Antibody Fv designs against a Rieske protein

The target is a Rieske (2Fe-2S) protein from the TACK group, possibly one domain of it: MSDSEGYIPLIDEEELEEGKMKAIRVEGKPVLFIKQNGKIYVIDDRCPHMGCKFSGGSLDGNAIICPCHEWRFSLESGEYEEDSNYVLITYPFKVVGGKIWIKLEEDF

The starting Fv, numbered sequentially along each chain, is: VH: EVQLQQSGAELVKPGASVKLSCTSSGFFGYGYVMQWVKQRPEEGLEWIGRIILTNGFTKYDPKFQGKATITVDTSSNTAYLQLNSLTSEDTALYYCTRNDREIPSNFAYWGQGTLVTVSA VL: DIQMTQSPASLSASVGETVTITCRASGNTDKEVSWFQQKQGKSPQLLVYSASNLEDGVPSRFSGSGSGTQYSLKINSLQPEDFGTYYCQHGKKKPHTFGGGTKLEIK

All structures and binding effects described here are computed predictions, not measurements.

The first design carries heavy Phe27Lys/Asn55Asp/Arg101Leu, and predicted affinity falls. In the parent, here the starting Fv, Phe27 rests on target Phe108, Asn55 hydrogen-bonds to the target Ser77 backbone, and Arg101 lies against target Ile89. The variant has no reliable pose, so which change matters is unknown.

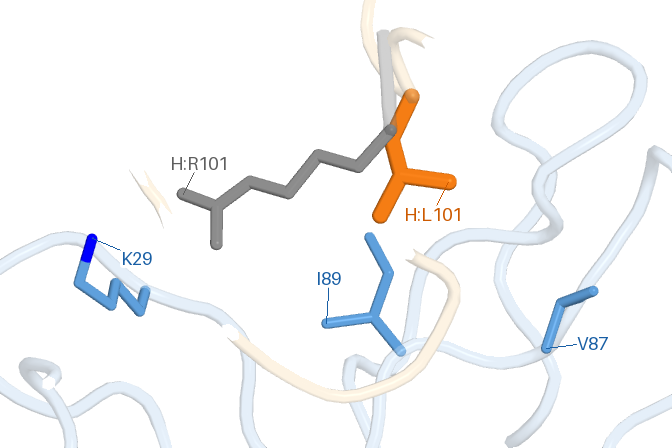
Heavy Arg101Leu overlaid on the parent pose, with the old side chain gray, the new one orange and target Lys29, Val87 and Ile89 blue. Dashes in these pictures mark polar contacts in a single prediction; the text follows the consensus of the predictions, so the two can differ.

With heavy Gly26Arg/Gly29Ser and light Gly91Arg, predicted binding is reduced. Heavy Gly26 only grazes target Phe108, heavy Gly29 has no lasting contact, and light Gly91 skims target Asp83 and Asn85. The added side chains may disturb the loops, but no dependable complex emerges to show it.

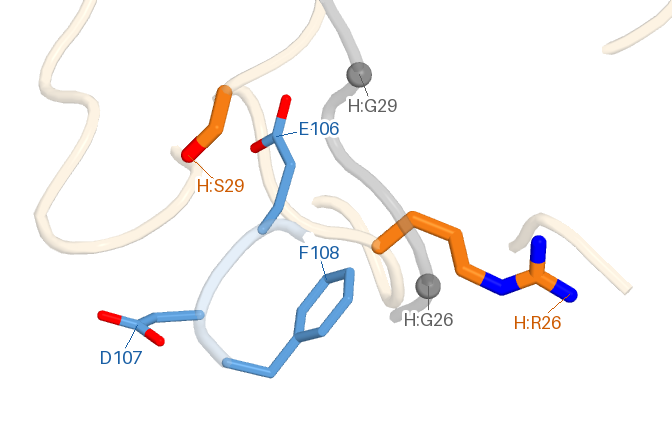
Heavy Gly26Arg/Gly29Ser overlaid on the parent pose, near target Glu106, Asp107 and Phe108.

Heavy Gln35Leu/Pro104Asn with light Gly91Asn decreases predicted affinity. The parent's Pro104, in CDR-H3, sits against target Tyr86, and the other two positions brush target Asn85. Losing the rigid proline ring could loosen this patch, though the variant's placement is uncertain.

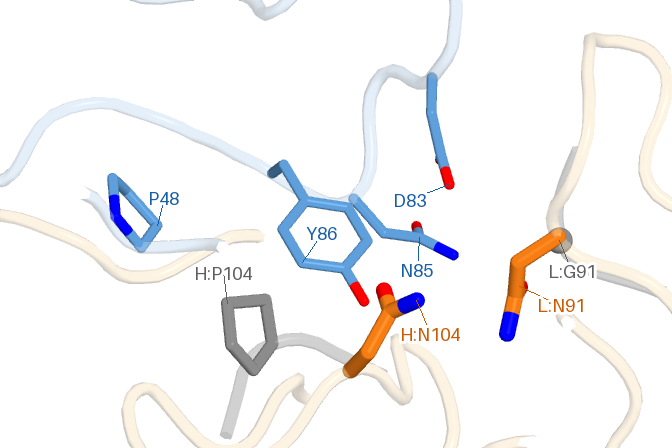
Heavy Pro104Asn and light Gly91Asn overlaid on the parent pose, near target Asp83, Asn85 and Tyr86.

Heavy Ser105Asn and light Lys94Tyr come next, and predicted affinity rises. Asn105 hydrogen-bonds to target Asn85, where serine had no stable partner. In CDR-L3, lysine hardly reached target Asp83, whereas Tyr94 packs against it and hydrogen-bonds to the target Ser84 backbone. Elsewhere, heavy Phe27 gains packing with target Pro92 and Lys103, while light Glu32 loses its hydrogen bond to target Tyr86. Either substitution may help by complementing this polar loop, and the design becomes the parent.

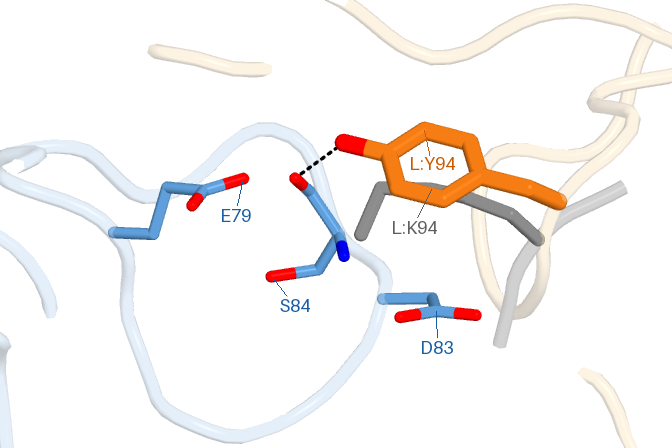
Light Lys94Tyr with target Glu79, Asp83 and Ser84.

Light Tyr94Pro/His96Pro sharply reduces predicted binding and leaves no credible pose. It removes the rings that meet target Asp83 and Ser84. Proline also lacks a backbone NH and restricts the chain, so it may distort CDR-L3.

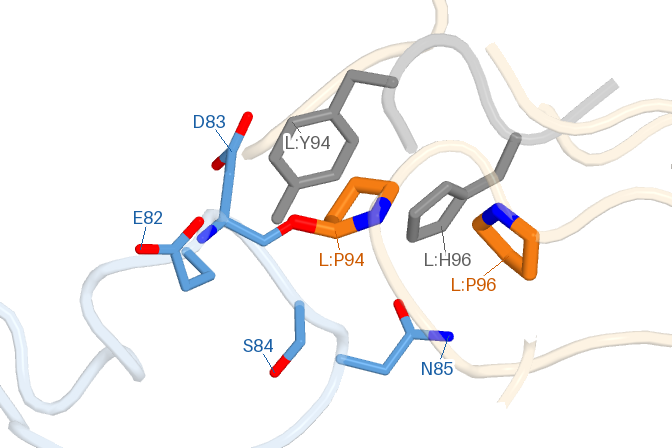
Light Tyr94Pro/His96Pro with target Glu82 through Asn85.

After heavy Thr54Gly/Phe107Pro and light Gly91Tyr, predicted affinity falls steeply. Heavy Thr54 and light Gly91 are marginal contacts in the parent, while heavy Phe107 presses on target Asn85. Proline there plausibly removes support and bends CDR-H3, although the complex is too uncertain to assign blame.

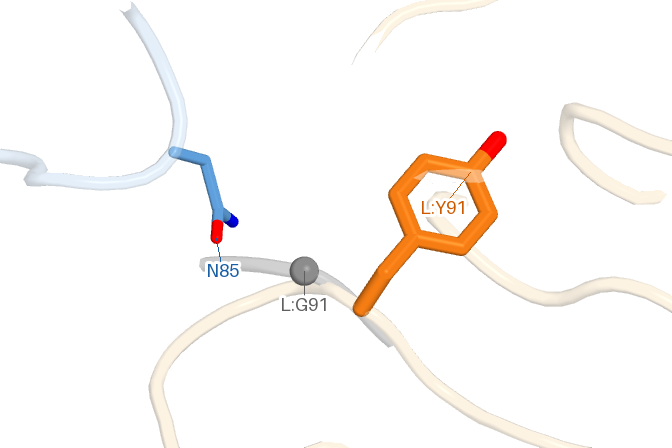
Light Gly91Tyr with target Asn85.

Combining heavy Phe27Leu/Phe57Val with light Glu32Asp greatly decreases predicted affinity. In the parent, Phe27 covers target Pro92 and Lys103, Phe57 covers target Glu76 and Ser77, and Glu32 contributes little contact. Smaller aliphatic side chains may fail to replace the flat rings, but no trustworthy pose confirms this.

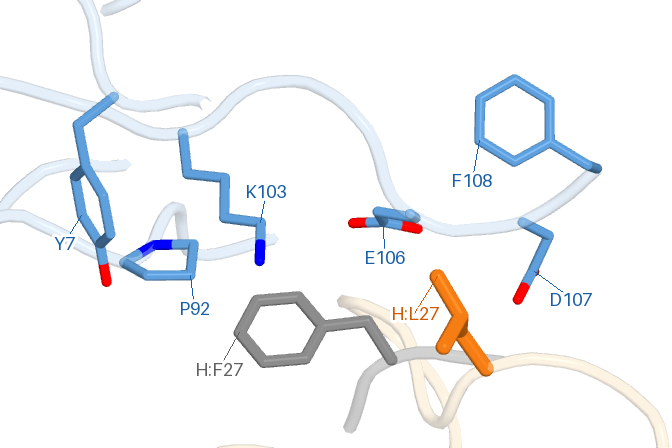
Heavy Phe27Leu with target Pro92, Lys103 and Phe108.

For heavy Tyr30Arg/Tyr32Arg/Ile52Arg, predicted binding is much reduced, with no settled pose. The parent's Tyr30 lies along target Tyr91, Pro92, Glu105 and Glu106, its Tyr32 hydrogen-bonds to target Glu106, and its Ile52 packs against target Glu79 and Val87. Positive charge apparently cannot replace that fit, even on an acidic surface.

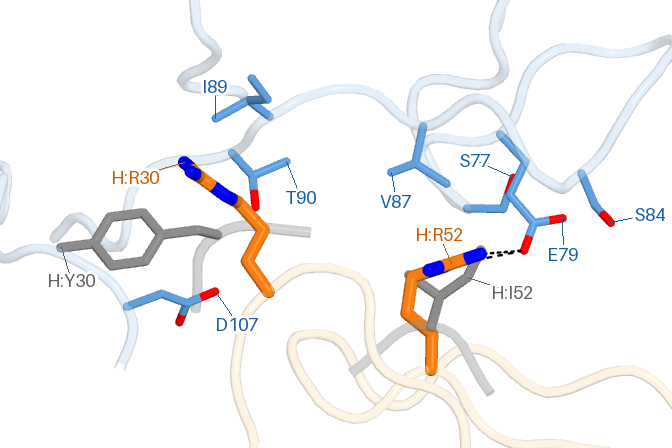
Heavy Tyr30Arg/Ile52Arg with target Glu79, Val87, Thr90 and Asp107.

Heavy Ile52Asp with light Lys93Leu brings a large fall in predicted affinity. The parent's Lys93 only skims target Asp83, which makes heavy 52 the likelier cause. Aspartate would give up nonpolar contact with target Val87 and put a negative charge beside target Glu79, though the variant cannot be placed reliably.

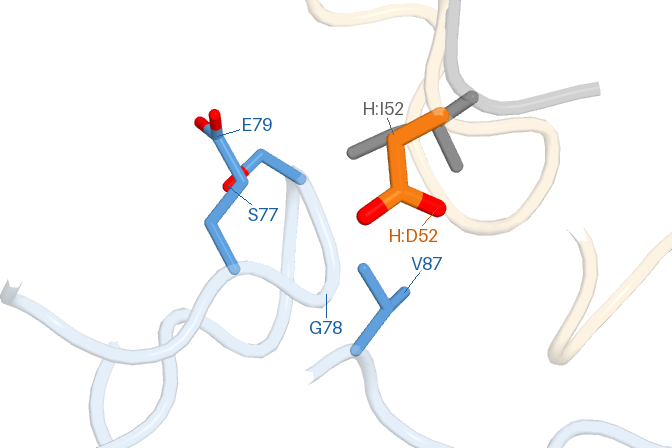
Heavy Ile52Asp overlaid on the parent pose, near target Ser77, Glu79 and Val87.

With heavy Phe27Tyr/Phe57Asp/Arg101Val, predicted affinity decreases markedly, and no clear binding mode remains. Asp57 replaces the ring next to target Glu76 with a potentially repulsive carboxylate, and Val101 shortens the side chain that reaches target Ile89. The effect of the hydroxyl at heavy 27 cannot be separated from these.

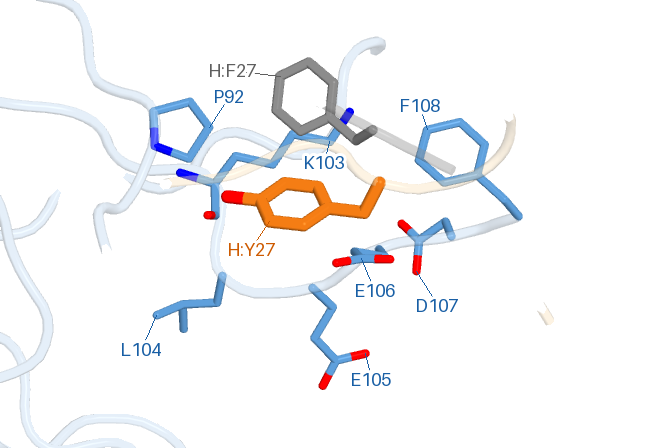
Heavy Phe27Tyr overlaid on the parent pose, near target Pro92 and Lys103 through Phe108.

Heavy Tyr30Ser/Phe57Tyr with light Glu32Tyr improves predicted binding. Ser30 trades the tyrosine's contacts for packing against target Ile89 and Thr90, with hydrogen bonds to the target's Leu88 and Thr90 backbone and Thr90 side chain. Tyr57 stays on target Ser77 and hydrogen-bonds to target Glu76. Light Tyr32 meets target Ser84 and removes a negative charge near an acidic loop. Together these changes seem to outweigh heavy Phe27 leaving target Pro92 and Lys103, and all three pass into the new parent.

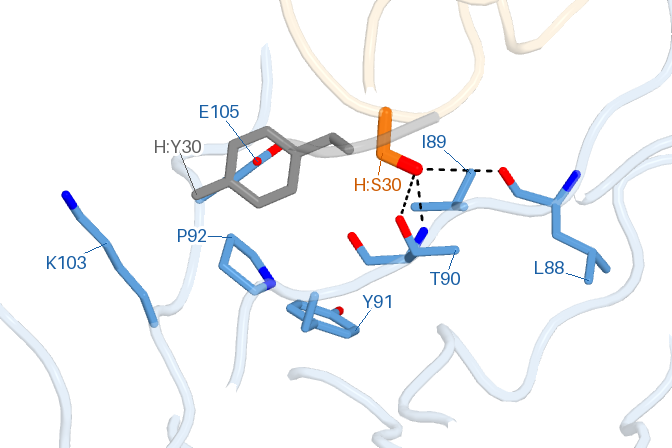
Heavy Tyr30Ser with target Leu88 through Pro92 and Glu105.

Under heavy Tyr32Ala/Glu102Asp, predicted affinity falls sharply and the pose becomes unreliable. The contacts do not explain this, since in the parent heavy Tyr32 merely brushes target Phe108 and heavy Glu102 has no persistent target partner.

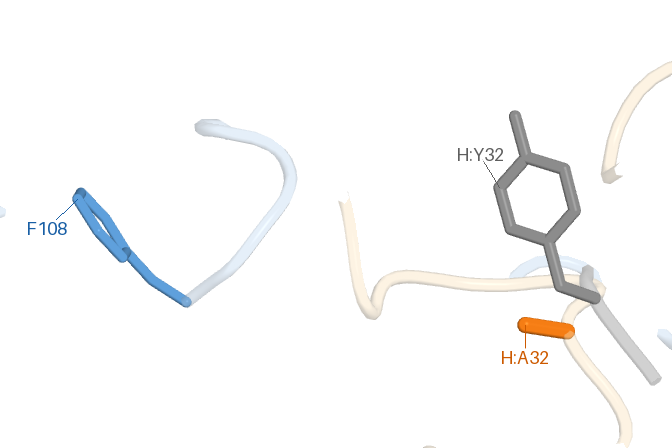
Heavy Tyr32Ala with target Phe108.

Heavy Arg50Lys/Ile52Lys/Thr54Ile, all in CDR-H2, strongly reduces predicted binding. The parent's Arg50 forms a salt bridge with target Glu79, with Ile52 packed alongside. Lysine keeps the charge at 50 but lacks arginine's forked hydrogen-bonding group, and at 52 it charges a hydrophobic contact. Without a convincing pose, both explanations remain inferences.

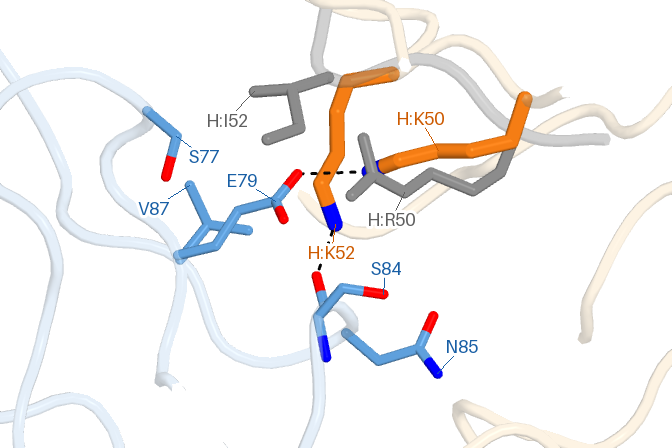
Heavy Arg50Lys/Ile52Lys with target Glu79, Ser84 and Val87.

When heavy Gly29Tyr joins light Gly91Tyr/Lys92Arg, predicted affinity increases. Tyr29 packs against target Glu105 and Asp107, where glycine offered almost nothing. Light Arg92 preserves the salt bridge to target Glu82, and light Tyr91 makes only glancing contact. Heavy Ser30 swaps its hydrogen bond to the target Thr90 side chain for bonds to target Glu105, and heavy Lys59 gains a salt bridge to target Glu79. The contacts point toward Tyr29, but no design isolates it. All three substitutions are kept in the next parent, so tyrosine at light 91 is tolerated in this setting.

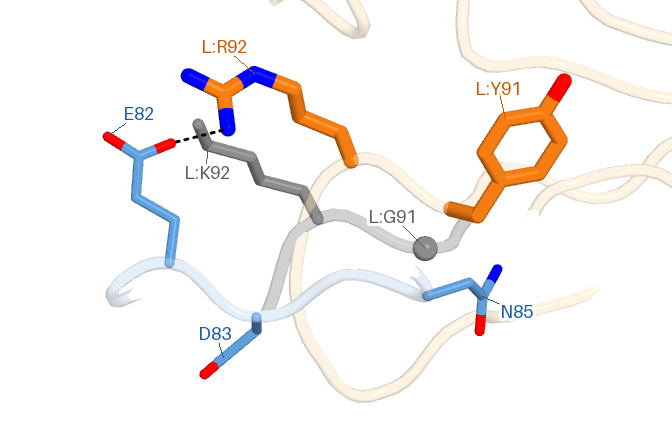
Light Gly91Tyr/Lys92Arg with target Glu82, Asp83 and Asn85.

Heavy Gly31Asn/Val33Ile/Pro104Leu produces a large decrease in predicted affinity. The pose shifts, with Leu104 touching target Asn85 and Val87 where proline touched Asn85 and Tyr86, while Asn31 and Ile33 add no firm contact. Heavy Ile52 and Lys59 lose target Glu79, and heavy Arg101 leaves target Ile89. The extra bulk may displace the Fv, and new light-chain hydrogen bonds to target Asp83 and Asn85 do not appear to compensate.

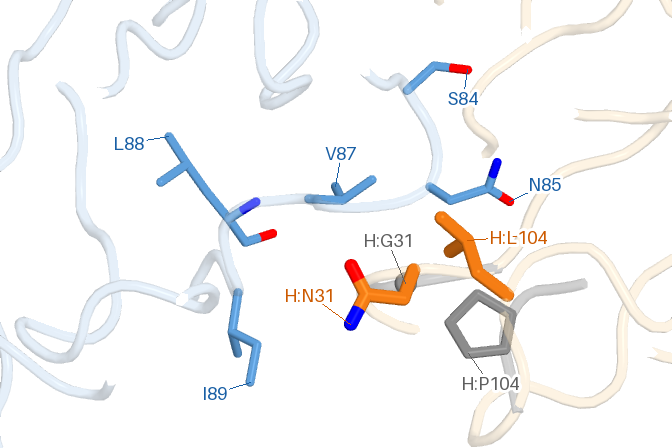
Heavy Gly31Asn/Pro104Leu, with the parent overlaid on the new pose, near target Asn85, Val87 and Ile89.

With heavy Tyr57His/Arg101His and light Arg92Lys, predicted binding is greatly reduced, and the complex is poorly defined. The parent's Arg101 lies on target Ile89 and Phe108 and forms salt bridges with target Glu105 and Asp107. Shorter, mostly neutral histidine is unlikely to do both jobs. Lysine at light 92 paired with target Glu82 earlier, so suspicion rests on heavy 101, though altered packing of heavy 57 on target Ser77 may contribute.

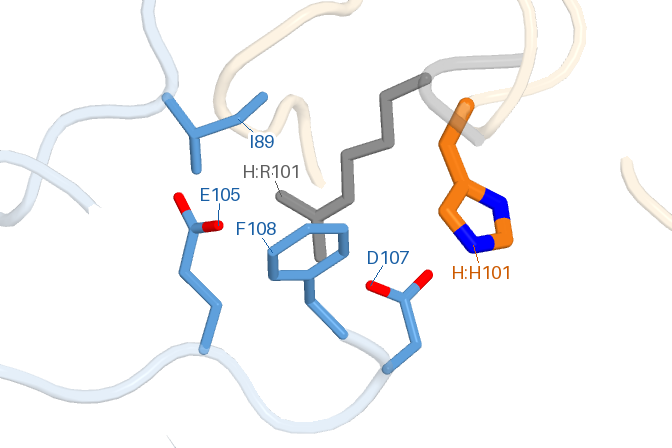
Heavy Arg101His overlaid on the parent pose, near target Ile89, Glu105, Asp107 and Phe108.

The best design carries heavy Gly29Tyr/Tyr30Ser/Phe57Tyr/Ser105Asn and light Glu32Tyr/Gly91Tyr/Lys92Arg/Lys94Tyr. Its predicted binding is greatly improved over the start, and its interface is modelled with moderate confidence. Its sequence is: VH: EVQLQQSGAELVKPGASVKLSCTSSGFFYSGYVMQWVKQRPEEGLEWIGRIILTNGYTKYDPKFQGKATITVDTSSNTAYLQLNSLTSEDTALYYCTRNDREIPNNFAYWGQGTLVTVSA VL: DIQMTQSPASLSASVGETVTITCRASGNTDKYVSWFQQKQGKSPQLLVYSASNLEDGVPSRFSGSGSGTQYSLKINSLQPEDFGTYYCQHYRKYPHTFGGGTKLEIK

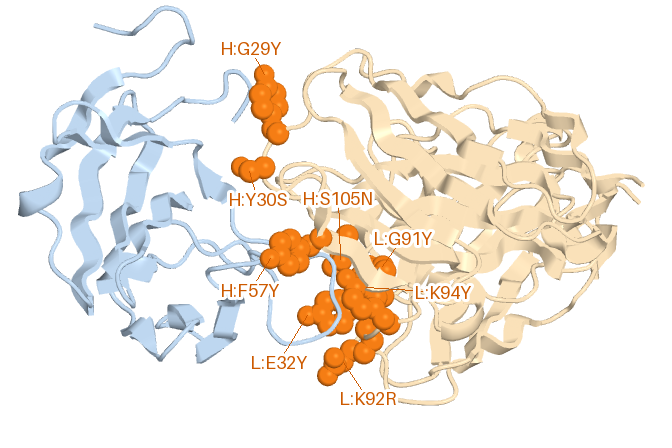
The final complex, with the target pale blue, the binder pale orange and the substituted side chains as orange spheres.

The predictions favor a binder that meets this target's acidic loops with well-placed positive charges: heavy Arg50 and Lys59 at target Glu79, heavy Arg101 at target Glu105 and Asp107, and a basic residue at light 92 for target Glu82. They also favor hydrophobic heavy Ile52 against target Val87, small polar heavy Ser30 beside target Thr90, and aromatic rings at heavy 29 and 57. The target loop from Asp83 to Tyr86 is best served by rings and neutral hydrogen-bonding groups, supplied by heavy Pro104, Asn105 and Phe107 and light Tyr32, Tyr94 and His96.

The predictions disfavor designs that put charge at heavy 52, shorten heavy 57 or 101, replace heavy Tyr32 or Pro104, or add prolines to the CDR3 loops. Every design changes several positions at once, so each single-position preference remains an inference.